Researcher: The target is High mobility group protein D-like, from the melanogaster subgroup: MPHCGPRPKKPVNEFLMWINSAGRNYIRAMHPGISPQEVLMKGSEMWGAMVDEEKVVWQEAARTAMADYKKKLEKWNTHKEQSEKTTQTDETVDRSA

The starting nanobody, numbered sequentially, is: QVQLVESGGGLVQTGDSLRLSCAASGRTSSISFMGWFRQAPGKERELVAAIILIVDGIYYADFAKGRFTISRDNAKNMLYLRMSSLKPEDTAVYYCAATSLGLGLVRASSWAYWGQGTQVTVSS

Predicted starting complex, target first:
Amino acid sequence: MPHCGPRPKKPVNEFLMWINSAGRNYIRAMHPGISPQEVLMKGSEMWGAMVDEEKVVWQEAARTAMADYKKKLEKWNTHKEQSEKTTQTDETVDRSA
Amino acid sequence: QVQLVESGGGLVQTGDSLRLSCAASGRTSSISFMGWFRQAPGKERELVAAIILIVDGIYYADFAKGRFTISRDNAKNMLYLRMSSLKPEDTAVYYCAATSLGLGLVRASSWAYWGQGTQVTVSS
Repeated sequence: MPHCGPRPKKPVNEFLMWINSAGRNYIRAMHPGISPQEVLMKGSEMWGAMVDEEKVVWQEAARTAMADYKKKLEKWNTHKEQSEKTTQTDETVDRSA
Repeated sequence: QVQLVESGGGLVQTGDSLRLSCAASGRTSSISFMGWFRQAPGKERELVAAIILIVDGIYYADFAKGRFTISRDNAKNMLYLRMSSLKPEDTAVYYCAATSLGLGLVRASSWAYWGQGTQVTVSS
């Protein structure tokens, strides 16, 4: 049985996906010298002003990432349970009987 | 500054599968998004699927869900579209596209770089 790897990480939401992928760079290009805190504030304002058509790619990407995470988490939980059962079974097998 | 070259189109029958490839070259480090558009005769280009490169975020148009798979090989600067269960209504010129801005990605006008297109024809 392969070693049980690390627990999958929960993906970010659509706003964080957008700002980390595109929004931060766009805002910095439009506002040279802007601080990181000001970038986040401007990004939040831009995101809030977007209509749903402009957000749909990000909303679907976030939904798809969450679905994939849930599948990975289910596989990880199953593998972890099998590893725990195998280890527990080996340790609890009583040869004195 | 960025060149995109598609390949893999052709004539297939209803129900067939086909994989499109897109090779990206040039100043690809500024590209944050890649995707596939298609254009049927007399229609506007429509987004089929897109990938957000830094997080591997994926979008599929409703008609593509469950039938098409977008993927990439970052080391080779390759983008793929595997199309299965093809229907005559999937007949179109398919375009690879790329851009650095994350606004209005469903619109073709928001994408800066385009390939020449590859024809996919699905017969009955």

Modeller: Every structure and binding outcome here is a computed prediction, not a measurement.

Researcher: What happens with the binder substitutions I to V at positions 52 and 54, Y to K at 59 and L to S at 103? The original residues touch the target's W58, S21, V57/E60 and W18, respectively.

Modeller: Predicted affinity falls sharply, with no reliable pose. Each substitution removes hydrophobic surface, but their effects are inseparable.

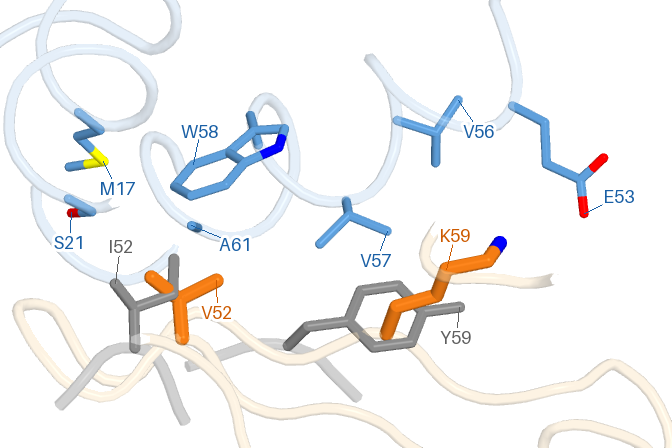
Y to K at 59 and I to V at 52 near target V57 and W58, with old side chains gray, new ones orange and target residues blue. Each close-up shows one of several predicted models, with close polar atoms joined by dashes; the discussion ignores those that don't recur across predictions.

Researcher: And F to Y at position 33, Y to T at 59, L to R at 105 and R to D at 107? These contact target A22/W58, V57/E60, V57/W58 and, faintly, E53/E54.

Modeller: This is expected to be a far weaker binder, with no settled placement. Arginine against hydrophobic residues and aspartate beside glutamates are both plausible liabilities.

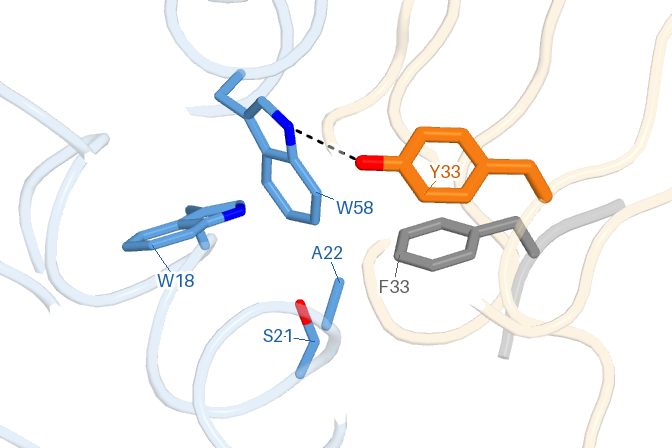
F to Y at 33 near target A22 and W58.

Researcher: Suppose F to Y at position 33 accompanies G to W at 57, where glycine grazes target A61?

Modeller: Predicted affinity falls, and the pose is uncertain. Both substitutions add bulk, so either might crowd the interface.

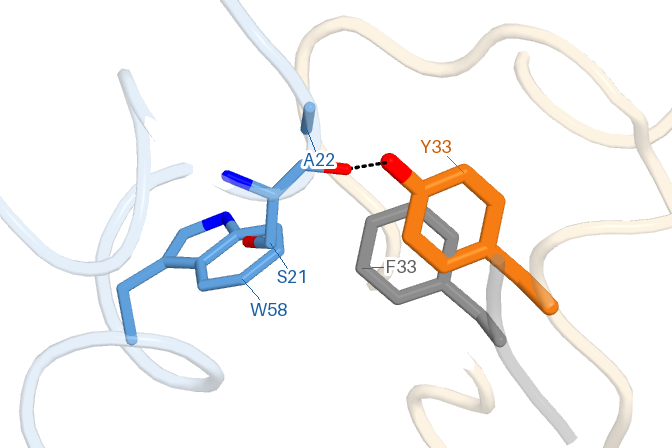
F to Y at 33 near target S21, A22 and W58.

Researcher: What about L to K at position 103 in CDR3, where leucine rests against target W18?

Modeller: Predicted affinity rises, making this the running best. K103 only brushes target Y26 and E54, and binder residues 33, 54 and 102 lose contacts, but its R107 gains a salt bridge to target E53. Extra positive charge probably suits this acidic patch.

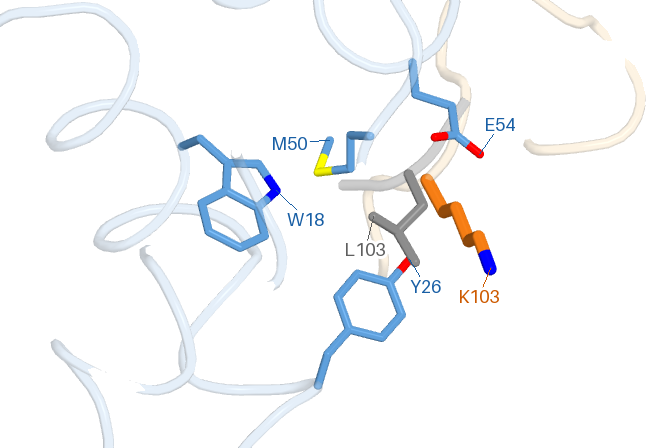
L to K at 103 amid target W18, Y26 and E54.

Researcher: Next come F to D at position 33, L to G at 101, G to N at 104 and V to L at 106. F33 now touches target S21/W58 and V106 touches E53; the others lack steady contacts.

Modeller: The variant is expected to be a stronger binder, and all four carry forward. N104 hydrogen-bonds to target E53, L106 packs against V56/V57, and binder S100 gains a backbone hydrogen bond to target N25. D33 and G101 make only light contact. No substitution can take sole credit.

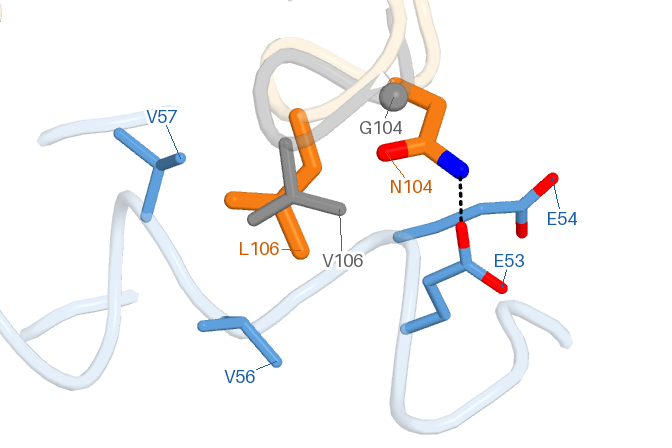
V to L at 106 and G to N at 104 beside target E53, E54, V56 and V57.

Researcher: Binder G101 skims target A22, N25 and Y26. What does G to P at position 101 do?

Modeller: Predicted affinity is essentially unchanged, so glycine stays. Proline packs against target A22/Y26 and makes a backbone hydrogen bond to Y26, but neighbouring losses, including binder S100's bond, may cancel the gain.

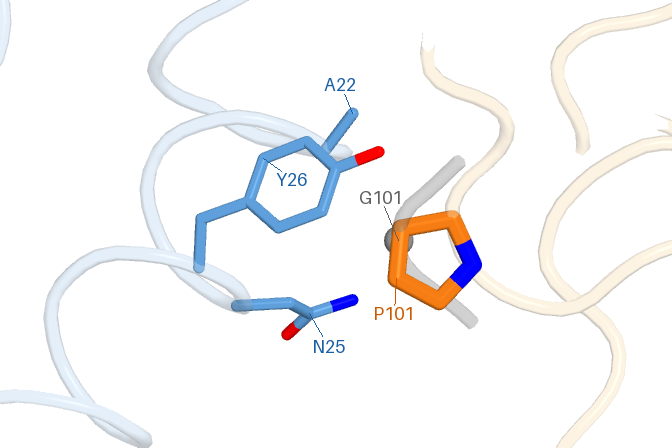
G to P at 101 beside target A22, N25 and Y26.

Researcher: Consider N to K at position 104 with L to F at 106, the residues contacting target E53/E54 and V56/V57.

Modeller: Predicted affinity falls steeply, and no dependable pose emerges. Either larger side chain could fit poorly against this helix.

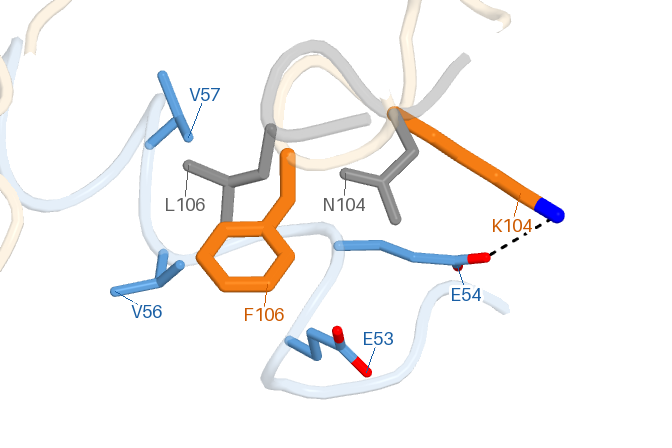
L to F at 106 and N to K at 104 near target E53, E54, V56 and V57.

Researcher: And N to R at position 104 alone, replacing the hydrogen-bond partner of target E53?

Modeller: It is expected to be a much weaker binder. Arginine forms a salt bridge with target E54, but the E53 bond disappears, as do binder K65's bridge to target E60 and binder S100's bond to target N25. Fit seems to matter more than complementary charge here.

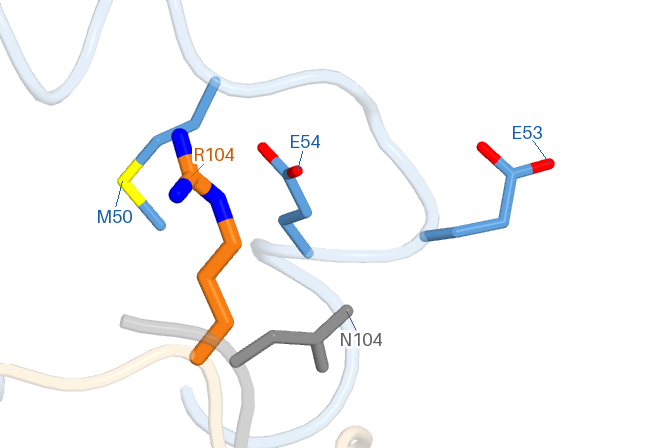
N to R at 104 near target E53 and E54.

Researcher: Take I to Q at position 54, K to V at 103, N to D at 104 and R to N at 107. I54 touches target S21, K103 packs on Y26/M46 and pairs with E54, and the others bond to E53.

Modeller: There is a large fall in predicted affinity, without a credible pose. Removing two salt bridges while adding negative charge probably disfavors the acidic patch.

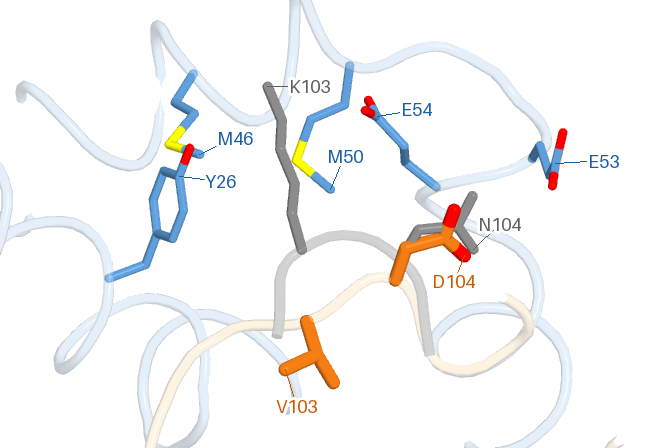
K to V at 103 and N to D at 104 near target E53 and E54, overlaid on the earlier design's pose.

Researcher: What about reverting L to V at position 106, against target V56 and V57?

Modeller: Predicted affinity falls. Valine only grazes those residues, and binder K65 loses its salt bridge despite gains elsewhere. Leucine's extra reach appears useful.

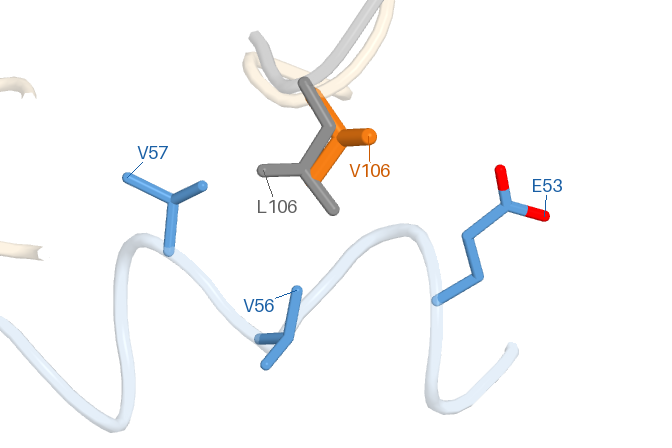
L to V at 106 beside target V56 and V57.

Researcher: In CDR2, G57 lightly touches target M17 and A61. How does G to A at position 57 fare?

Modeller: This is expected to be a stronger binder and becomes the running best. Alanine packs against target M17, its methyl group probably filling a small gap.

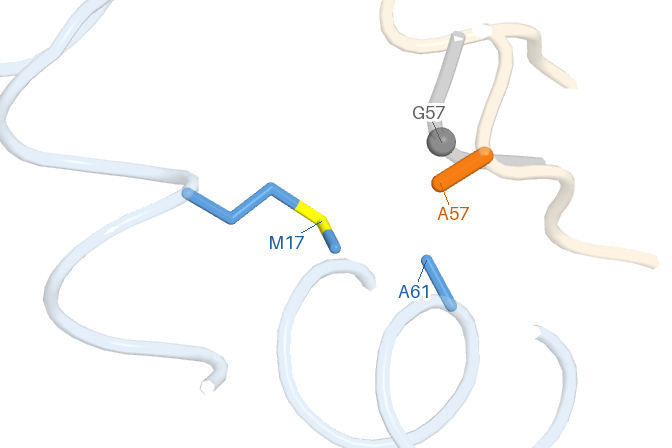
G to A at 57 near target M17 and A61.

Researcher: Now D to Q at position 33, A to V at 57, S to N at 100 and G to P at 101? A57 contacts target M17, S100 bonds to N25, and the others graze A22.

Modeller: Predicted affinity falls a long way, leaving the pose unresolved. Proline alone was neutral earlier, which casts suspicion on the others or the combination.

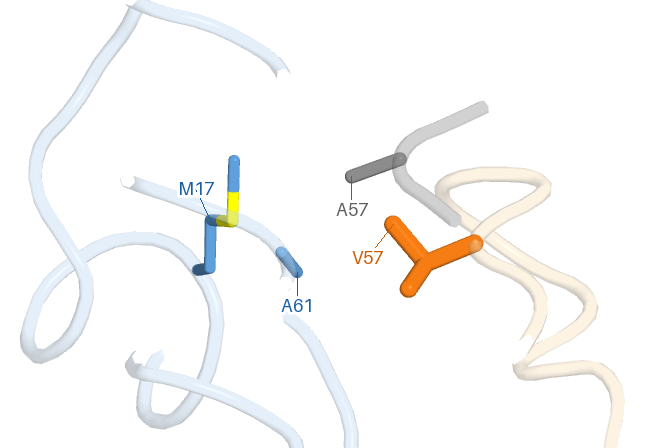
A to V at 57 near target M17 and A61.

Researcher: And L to F at position 106 by itself, where leucine meets target V56/V57?

Modeller: A far weaker binder is expected, with no trustworthy pose. The rigid ring may be too bulky where valine seemed too short.

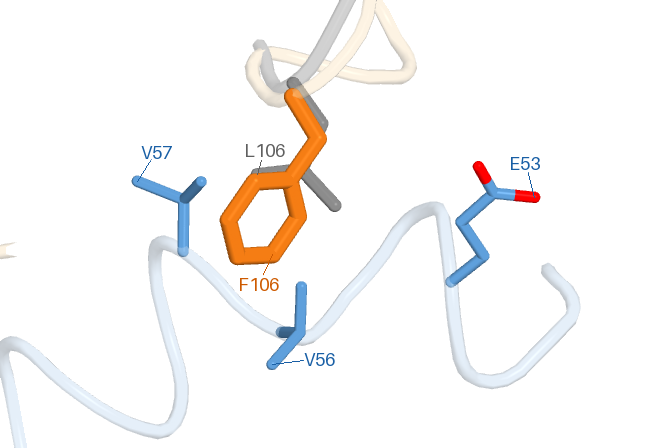
L to F at 106 near target V56 and V57.

Researcher: What of D to M at position 33, V to I at 55, A to F at 57 and N to K at 104? D33 brushes target A22/W58, V55 and A57 contact M17, and N104 bonds to E53.

Modeller: Predicted affinity falls heavily, and no placement is convincing. Crowding around target M17 or losing the E53 bond could contribute.

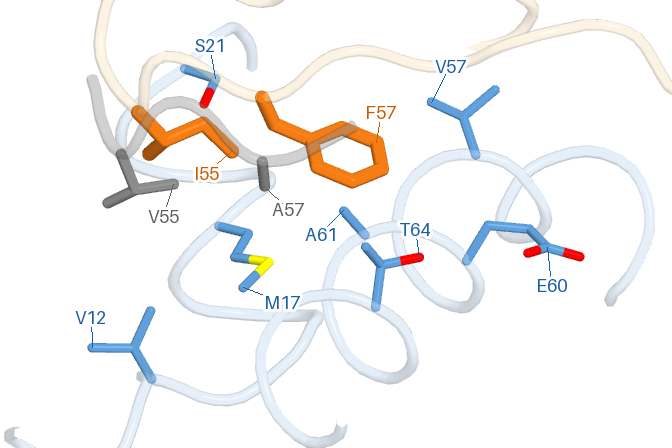
A to F at 57 and V to I at 55 around target M17.

Researcher: Binder I52 lies against target W58. What follows from I to V at position 52 alone?

Modeller: It is expected to be a weaker binder. Valine keeps target W58 and also touches M17, so the contacts don't explain the decline.

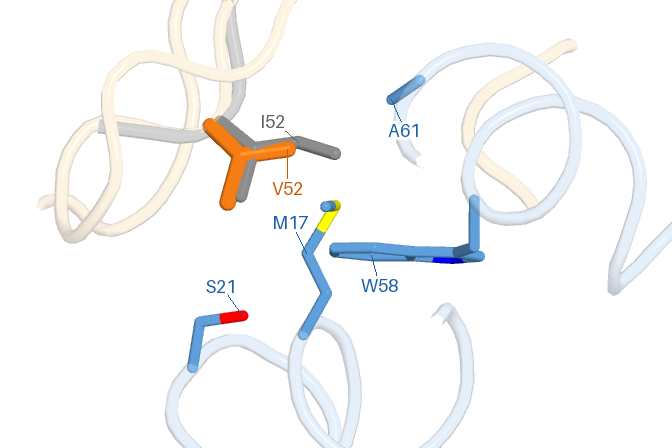
I to V at 52 near target M17 and W58.

Researcher: How about D to E at position 33 with I to T at 58? Aspartate skims target A22/W58, and isoleucine skims E60, A61 and T64.

Modeller: Predicted affinity rises, and both join the running best. E33 hydrogen-bonds to target A22's backbone and packs against W58, while binder S32 gains a hydrogen bond to target N25. T58 only brushes target A61. Glutamate's extra length may help, though neither substitution is isolated.

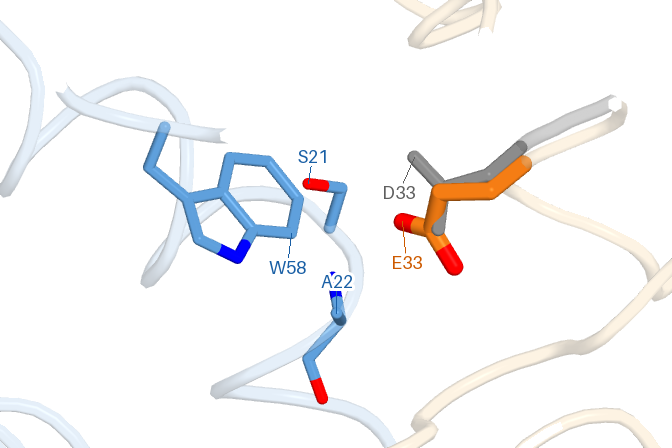
D to E at 33 near target A22 and W58.

Researcher: Then E to Q at position 33, A to N at 57, Y to M at 59 and N to Y at 104? These contact target A22/W58, M17, V57/E60 and E53/E54.

Modeller: With four contacting residues replaced, predicted affinity falls sharply. No clear pose remains to show which matters most.

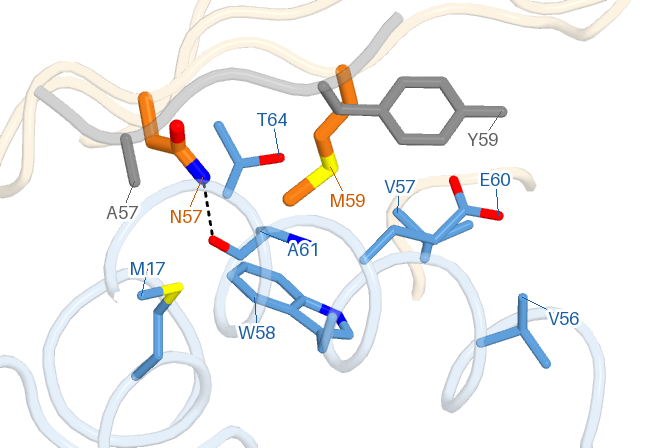
A to N at 57 and Y to M at 59 near target M17, V57 and E60.

Researcher: And S to D at position 32 with Y to K at 59? Serine touches target S21 and bonds to N25; tyrosine lies against V57/E60.

Modeller: The variant is expected to be a much weaker binder. D32 keeps the target N25 bond but loses S21, and binder S100's bond disappears. K59 retains tyrosine's partners, though perhaps packing less well than a ring.

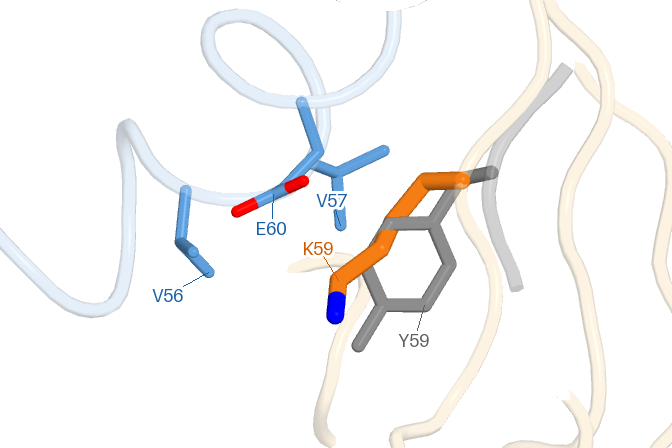
Y to K at 59 near target V57 and E60.

Researcher: Which design is best overall?

Modeller: The one that gained E33 and T58, with a confidently modelled interface and far higher predicted affinity than the start: QVQLVESGGGLVQTGDSLRLSCAASGRTSSISEMGWFRQAPGKERELVAAIILIVDATYYADFAKGRFTISRDNAKNMLYLRMSSLKPEDTAVYYCAATSGGKNLLRASSWAYWGQGTQVTVSS

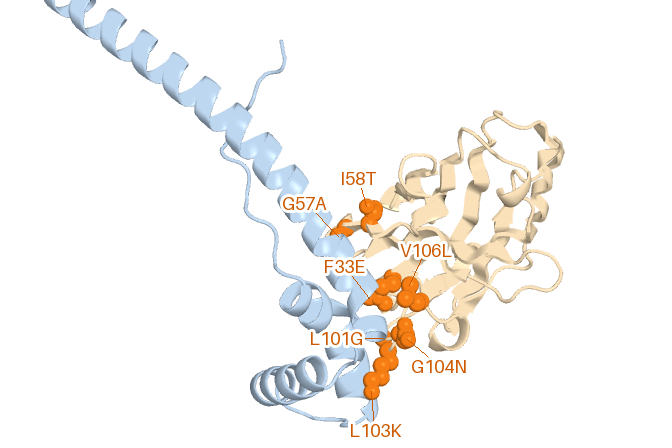
The final complex, with target pale blue, binder pale orange and side chains that differ from the start as orange spheres.

Researcher: What does this target want from a binder?

Modeller: The predictions favor closely fitted hydrophobic packing: binder I52, V55 and a small A57 against target M17, and binder Y59, L105 and L106 along target V56 to E60. Single substitutions support isoleucine over valine at 52, alanine over glycine at 57, and leucine over valine or phenylalanine at 106.

Around target E53/E54, they favor positive K103 and R107 with a compact, neutral N104. Binder S32, E33 and S100 hydrogen-bond to target A22 and N25, and framework K65 pairs with target E60.

They disfavor arginine at 104 and, on evidence from combined substitutions only, anything larger than alanine at 57, replacing Y59, or adding acidic residues beside the target's glutamates.